User: The target is a bacterial SAM-dependent methyltransferase.
Target sequence: MKRPEFLVDFSEAVAATPREGLPDSPSFQRNHRPILDVLNPWLAGRAGDVVEIGSGTGQHLVAFAEALPGLTWWPSDPSAEHVAIIARRRSAGAPVNVMPPVLLDAAGDDWQFGTGGRPPAAGLAAMLCINVLHIAPWPVTGGLMRGASRHLAPDGCLFVYGPFKRDGVHTSPGNAAFDESLRARNPDWGVRDVAEVEAEANRAGLQLAETRSMPANNLTLVFQARA
Starting nanobody, numbered sequentially along the chain: QVQLVESGGGLVQAGGSLRLSCAASGFTVSDFSMNWFRRAPGKEREFVAAILSKSGSTFYTDSVQGRFTISRDHAKNTVSLQMNSLRPEDTAVYYCAALGFRGGFMYEYWGQGTRVTVSA

Predicted starting complex, target first:
Amino acid sequence: MKRPEFLVDFSEAVAATPREGLPDSPSFQRNHRPILDVLNPWLAGRAGDVVEIGSGTGQHLVAFAEALPGLTWWPSDPSAEHVAIIARRRSAGAPVNVMPPVLLDAAGDDWQFGTGGRPPAAGLAAMLCINVLHIAPWPVTGGLMRGASRHLAPDGCLFVYGPFKRDGVHTSPGNAAFDESLRARNPDWGVRDVAEVEAEANRAGLQLAETRSMPANNLTLVFQARA
Amino acid sequence: QVQLVESGGGLVQAGGSLRLSCAASGFTVSDFSMNWFRRAPGKEREFVAAILSKSGSTFYTDSVQGRFTISRDHAKNTVSLQMNSLRPEDTAVYYCAALGFRGGFMYEYWGQGTRVTVSA
Repeated sequence: MKRPEFLVDFSEAVAATPREGLPDSPSFQRNHRPILDVLNPWLAGRAGDVVEIGSGTGQHLVAFAEALPGLTWWPSDPSAEHVAIIARRRSAGAPVNVMPPVLLDAAGDDWQFGTGGRPPAAGLAAMLCINVLHIAPWPVTGGLMRGASRHLAPDGCLFVYGPFKRDGVHTSPGNAAFDESLRARNPDWGVRDVAEVEAEANRAGLQLAETRSMPANNLTLVFQARA
Repeated sequence: QVQLVESGGGLVQAGGSLRLSCAASGFTVSDFSMNWFRRAPGKEREFVAAILSKSGSTFYTDSVQGRFTISRDHAKNTVSLQMNSLRPEDTAVYYCAALGFRGGFMYEYWGQGTRVTVSA
């Protein structure tokens, strides 16, 4: 029986996929189509650049680049190990509109966009952040919002997917169990509250334009610049 | 080499009881958050119960609270789900899942599932 992998373990998962040595995330298999359904109304037929924050295995970005070929897709991750995996995935047959991965800590205030090998400094059509905010310290949320405000086109969108609380309350007992397990691992991690994430967006000049219910008690939040 | 193998599914009448077992290998069950999920015909997979790695705290979806009990046996390296007062609505394939962290990454491991049918 193959080991299911959510995030990368270079040891046996790499050895178990001899063609490319690339991991396959069960969460990607479950959620990429529902996430794409949210992206389509906002992005279908658009040109421009899209940056993914915290691309992990790179599977979402590659799938979305295939589905939305008019856009240029930039993977990024704060982990050098993830960047290496994404680079290998890109080399193994990703569409030409997938750019080389960028090492990026979203909590920082200088992402160095607009320099060679990195995304454009302004005018991004979109940014994506899938399953990041709850497995990251809180400053990543603020950094993400400030970065989106700096780099999105005026009509660009930030998409944030994951589990969330609403008004301090978990949307399911499964999310409550998950939250407790995250905080036991790292006290700076945890399931975030939509209102608190929205407050960070508002401080950065963004507004919550849409909240979409997703399978497994997850949400996709869509932010854009305030009018 | 993480493996999760469920057993104990079957056909049972409403009001009856059934005990599911999940044998784990490649890790110690007390080091992971161990979970049961289920998928009823035509529905999405839903959370049923969890027992957390360190605290041993238990969580249950509302519809099974008070009827189902999740437990672990360190000596056998198993996780069990005792299901009492079964209802036809409990009919589903039940999956054991382990959530854990290794090398700074979160992993999820799933079993193949065991079928439970509750007849009226």

Reply: Every structure and change in binding described here is predicted, not measured.

User: In the first trial, does the binder edit E108V leave binding unchanged?

Reply: No, predicted binding goes down. Glu108, in the binder's CDR3 loop, forms a salt bridge with target Arg30. Valine rests against target Phe10 instead, and the binder shifts, parting its Leu52 from target Ala177. A small hydrophobic contact seems a poor trade for the charge pair. The starting design remains the current lead.

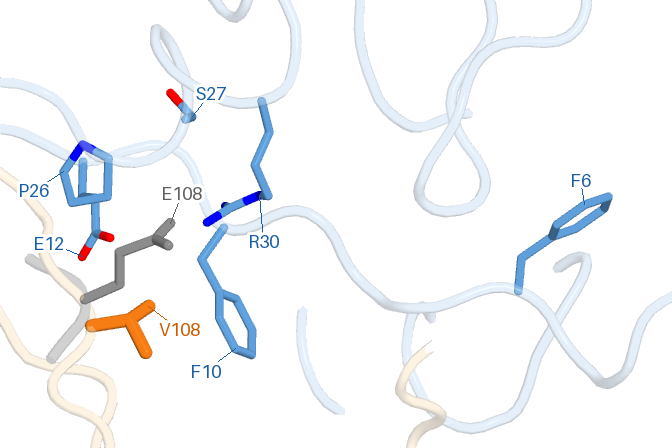
E108V, with the old side chain in gray, the new in orange and target residues, including Phe10 and Arg30, in blue. Only one of the repeated predictions is pictured each time, with dashes for its possible hydrogen bonds; the description keeps to bonds found in a majority of the models.

User: Should I expect Y109V to boost binding?

Reply: No, expect little change. Tyr109 in CDR3 only grazes target Arg3 and Glu5, and valine still grazes Glu5, so the ring apparently contributes little here. The binder moves, bringing its Phe105 against target Gly56, but the edit is not kept.

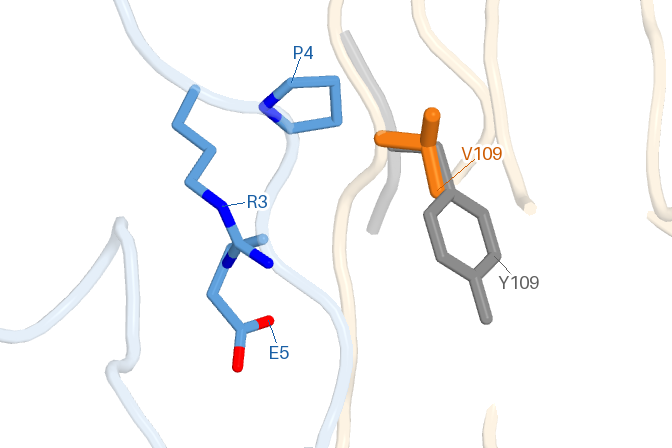
Y109V beside target Arg3, Pro4 and Glu5.

User: Is the variant with S57Y and F59I stronger or weaker than the current lead?

Reply: Far weaker, by prediction, so both edits are dropped. In CDR2, Ser57 brushes target Glu180, while Phe59 lies on Ala176, Ala177 and Glu180 of a target helix. The variant cannot be placed reliably, so its contacts are unknown. Losing a flat ring over small alanines may hurt, as may added bulk at position 57.

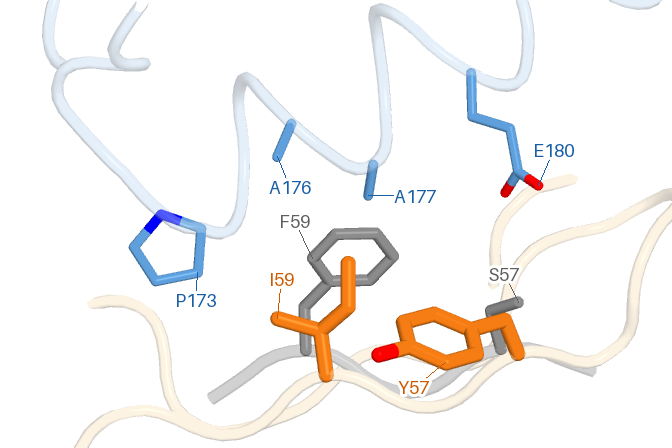
S57Y and F59I with target Ala176, Ala177 and Glu180.

User: Consider S33Y with L52R. Do they raise, lower or preserve binding?

Reply: They lower predicted binding sharply. Ser33 in CDR1 just reaches target Ser181, and Leu52 in CDR2 sits against target Ala177 and Glu180. No trustworthy arrangement emerges for the variant. Two larger side chains may crowd this helix, though neither can be blamed alone. The current lead stands.

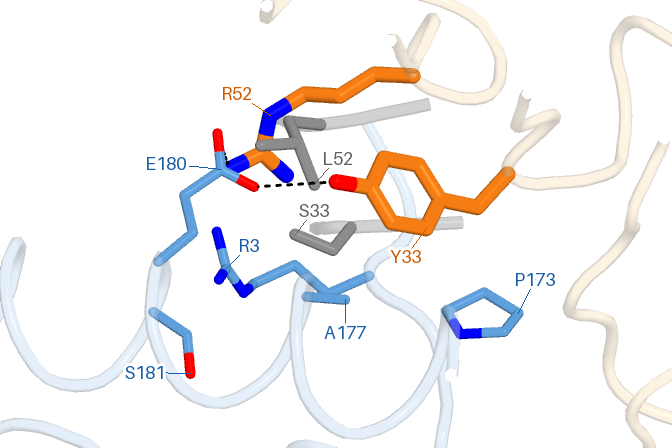
S33Y and L52R with target Ala177, Glu180 and Ser181.

User: What would you expect G104I to do to binding, if anything?

Reply: I would expect it to strengthen binding. Gly104 in CDR3 has no lasting contact, whereas isoleucine leans on target Glu81. The binder also resettles, its Phe105 reaching target Ile85. The added packing, or a less flexible loop, could explain the gain. This variant becomes the current lead.

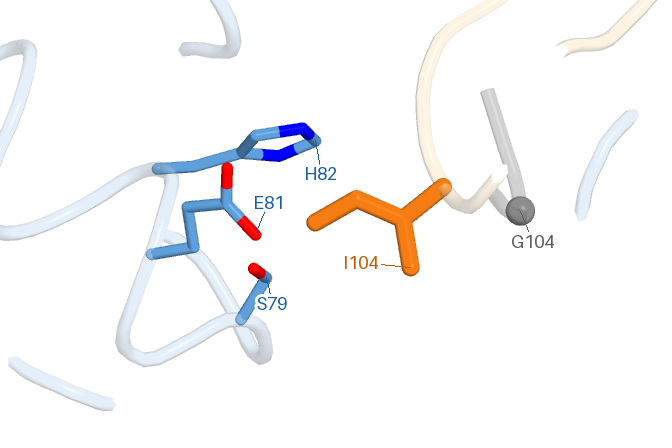
G104I near target Ser79, Glu81 and His82.

User: Is the E108G variant a stronger binder than the current lead?

Reply: No, it is predicted to be much weaker and is discarded. In the current lead, binder Glu108 pairs with target Arg30, lies against Phe10 and Pro26, and makes a backbone hydrogen bond with Val14. Glycine holds none of these. As with valine, losing the salt bridge probably matters, and glycine may also loosen the loop.

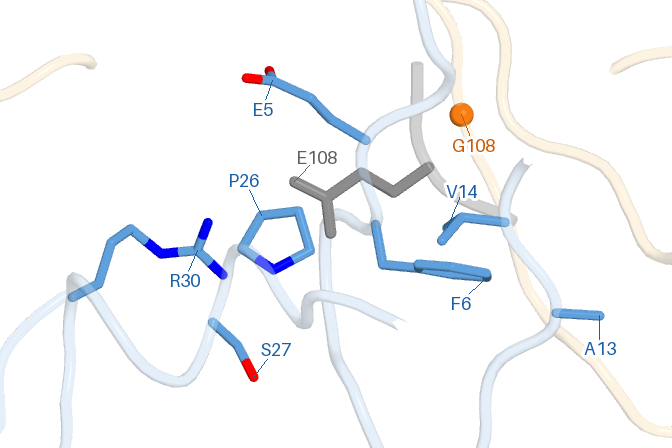
E108G with target Val14, Pro26 and Arg30.

User: Do L52V and I104K together leave binding unchanged?

Reply: No, computed binding goes up, and both edits join the current lead. Binder Val52 covers target Ala177, Glu180 and Ser181, just as leucine does. Binder Lys104 gives up isoleucine's packing, only skimming target Glu5, Phe6 and Glu81. Meanwhile binder Ser55 gains a hydrogen bond to target Glu180. A smaller residue may let CDR2 settle, and lysine may suit its acidic neighbors, but their contributions cannot be separated.

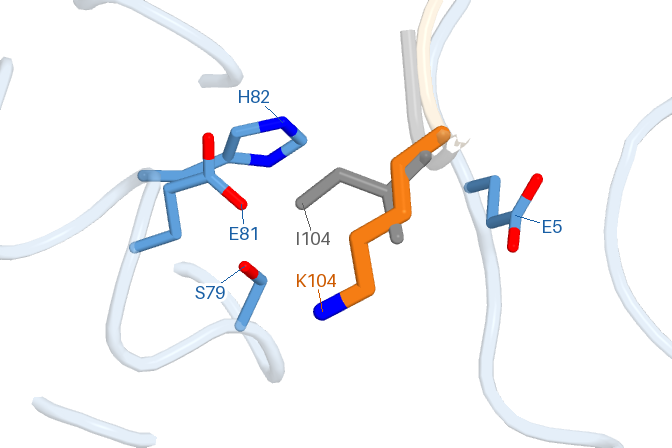
I104K with target Glu5, Glu81 and His82.

User: Should I expect S33L to boost binding?

Reply: Yes, a boost is predicted. Binder Ser33 hardly meets target Ser181, while leucine nestles against Ala177, Phe178 and Ser181. A medium hydrophobic side chain appears to fill space along the helix. The earlier tyrosine may be too large, although its pairing with L52R leaves that open. S33L is carried forward.

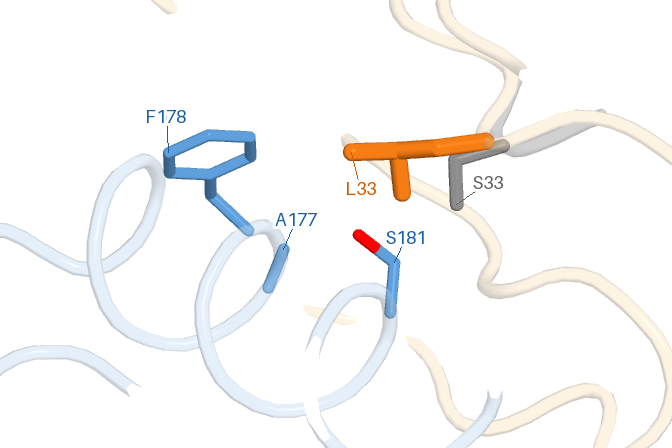
S33L beside target Ala177, Phe178 and Ser181.

User: Which better describes the variant with E108T and Y109R: stronger than the current lead, or weaker?

Reply: Much weaker in the prediction, so neither edit stays. Binder Thr108 merely brushes target Phe6, giving up Pro26 and the Arg30 salt bridge. Binder Tyr109 now rests on target Glu12, but arginine finds no stable partner. The binder shifts, and its Met106 leaves target Leu7. This fits a need for glutamate at 108, though Y109R may share the blame.

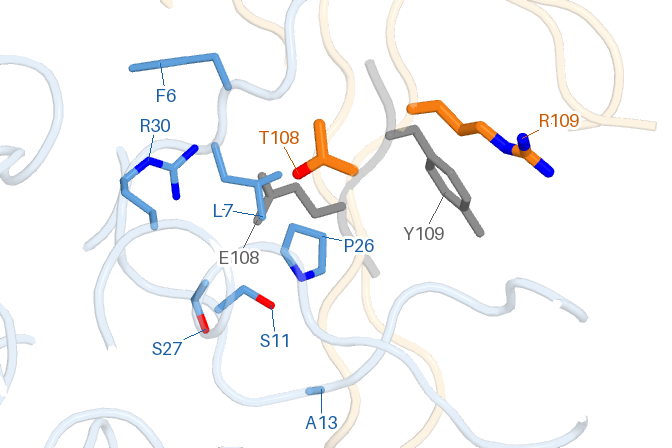
E108T and Y109R with target Phe6, Pro26 and Arg30.

User: Consider V52I with K104A. Do they raise, lower or preserve binding?

Reply: They roughly preserve modelled binding. Binder Ile52 keeps target Glu180 and Ser181 but loses Ala177. Binder Lys104 has no persistent contact, whereas alanine makes a backbone hydrogen bond to target His82. The pose changes, and binder Ser55 loses its bond to Glu180. Gains and losses may cancel, and the current lead stays.

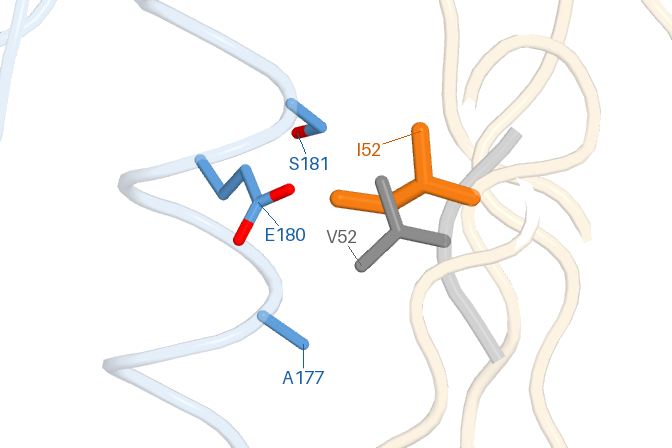
V52I beside target Ala177, Glu180 and Ser181.

User: What would you expect M106F and E108L to do to binding?

Reply: Expect them to weaken it greatly. Binder Met106 touches target Leu7 and Phe178 and bonds backbone to backbone with Phe10; phenylalanine meets Ile135 and Leu182 instead. Binder Leu108 trades target Pro26 and Arg30 for a glancing contact with Val8. As the binder moves, its Phe101 leaves target Trp189. Since replacing Glu108 alone already hurts, the effect of M106F is uncertain. Neither is kept.

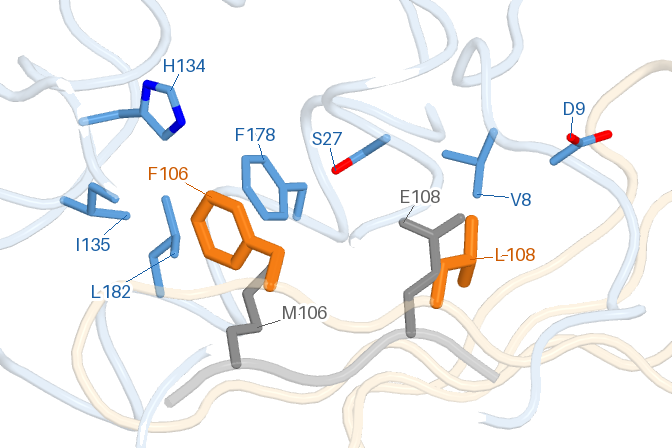
M106F and E108L with target Val8, Ile135, Phe178 and Leu182.

User: Is the S57R variant a stronger binder than the current lead?

Reply: No, it is predicted to be about equivalent and is not adopted. Binder Ser57 now hydrogen-bonds to target Glu180, and arginine substitutes packing and a salt bridge. Binder Lys104 also pairs with target Glu81, while Met106 swaps target Leu7 for Ile135 and Val52 loses target Ser181. The new charge pairs may only just repay the cost of shedding water.

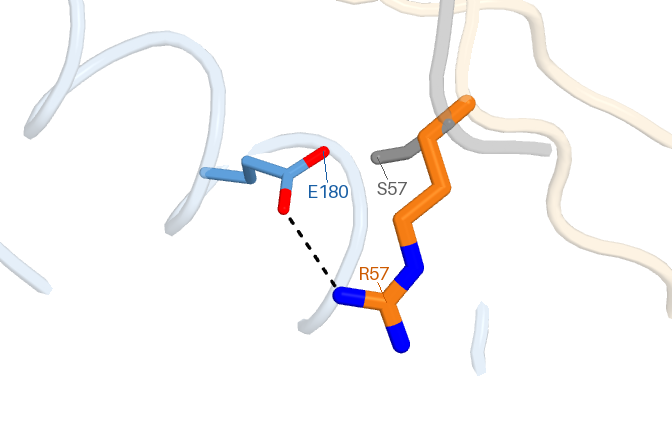
S57R beside target Glu180.

User: Does S53P leave binding unchanged?

Reply: Yes, computed binding is essentially unchanged. Ser53 in CDR2 has no regular partner, while proline sits against target Ser181. Binder Met106 again exchanges target Leu7 for Ile135. The contacts do not explain why the extra packing brings nothing. The current lead keeps serine.

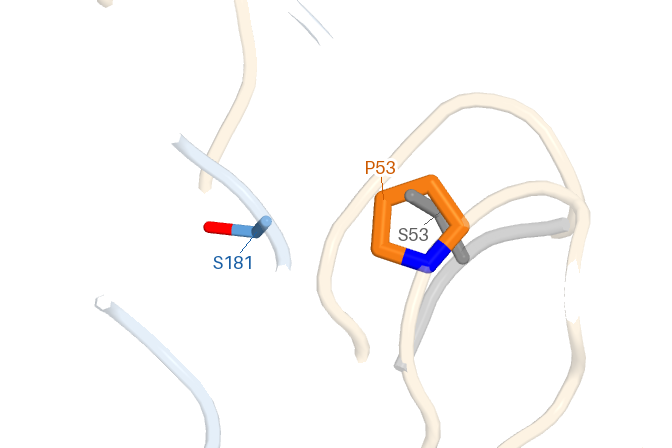
S53P beside target Ser181.

User: Should I expect K104G with F105L to boost binding?

Reply: No, expect a decline. Binder position 104 goes from no stable contact to grazing target His82. Binder Phe105 lies on His82, and leucine adds target Pro23, Gly56 and Thr57. The binder repositions, its Phe47 gaining target Glu5 and its Phe101 target Ile135. However, its Val52, Gly103 and Met106 lose target Ala177, Arg185 and Leu7, respectively. Those losses, or glycine's flexibility, may outweigh the new contacts. Both edits are dropped.

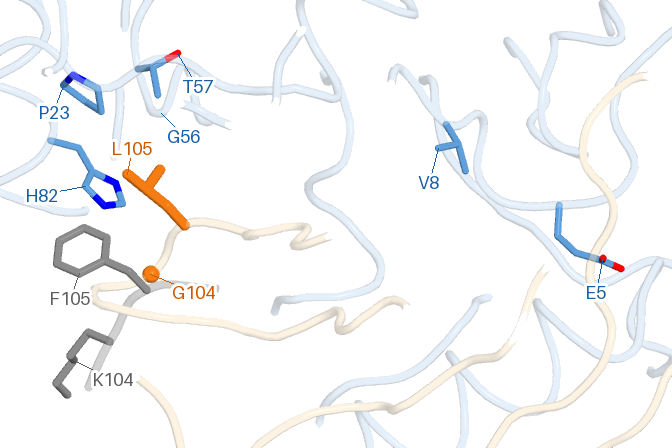
K104G and F105L with target Pro23, Gly56, Thr57 and His82.

User: Is the variant with L33V and F101Q stronger or weaker than the current lead?

Reply: Far weaker, as modelled, so it is set aside. Binder Val33 retains target Ala177 but not Phe178 or Ser181. Binder Phe101 lies against target Arg185 and Trp189, whereas glutamine meets Ile135 and makes a backbone hydrogen bond to Arg185. In the altered pose, binder Gly103 loses target Arg185 and binder Met106 loses target Leu7. Both edits remove hydrophobic surface, so either could be responsible.

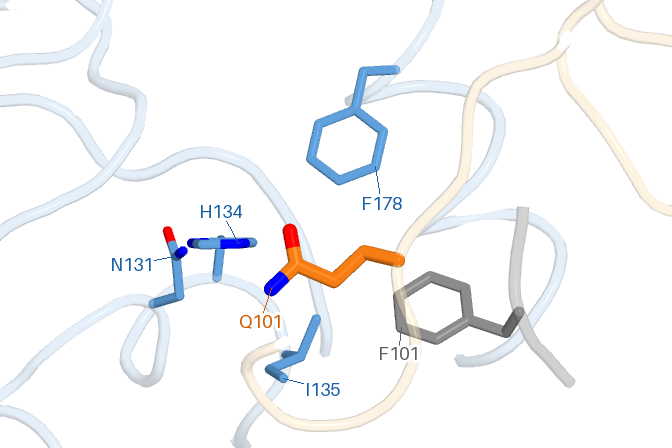
F101Q, with the old binder laid onto the new pose, near target His134, Ile135 and Phe178.

User: Which design is best overall?

Reply: The current lead, carrying S33L, L52V and G104K, is predicted to bind far better than the start, with a confidently modelled interface.
Its sequence: QVQLVESGGGLVQAGGSLRLSCAASGFTVSDFLMNWFRRAPGKEREFVAAIVSKSGSTFYTDSVQGRFTISRDHAKNTVSLQMNSLRPEDTAVYYCAALGFRGKFMYEYWGQGTRVTVSA

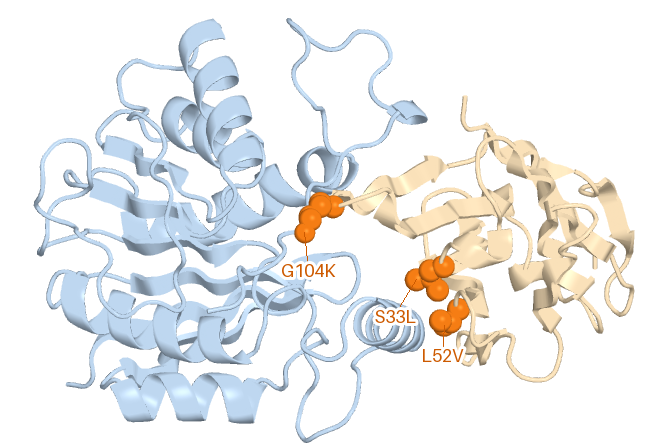
The whole complex, with the target pale blue, the binder pale orange and the side chains changed by S33L, L52V and G104K as orange spheres.

User: What does this target want from a binder?

Reply: The predictions favor hydrophobic cover along the target helix from Pro173 to Ser181: leucine at binder position 33, a compact aliphatic residue at 52, and the rings of Phe47 and Phe59. Binder Ser55 and Ser57 add hydrogen bonds to target Glu180.

In CDR3, they favor glutamate at 108 facing target Arg30, with Phe101 on target Arg185 and Trp189, Met106 on target Leu7 and Phe178, and Phe105 on target His82. The edits at those last three positions come only in pairs, so their importance is less certain. Binder Arg102 also pairs with target Glu12, while binder positions 53, 57, 104 and 109 tolerate some variation.

The predictions argue most clearly against removing the charge at 108, and more tentatively against enlarging 33 and 52 together or giving up the aromatic rings at 59, 101 and 105.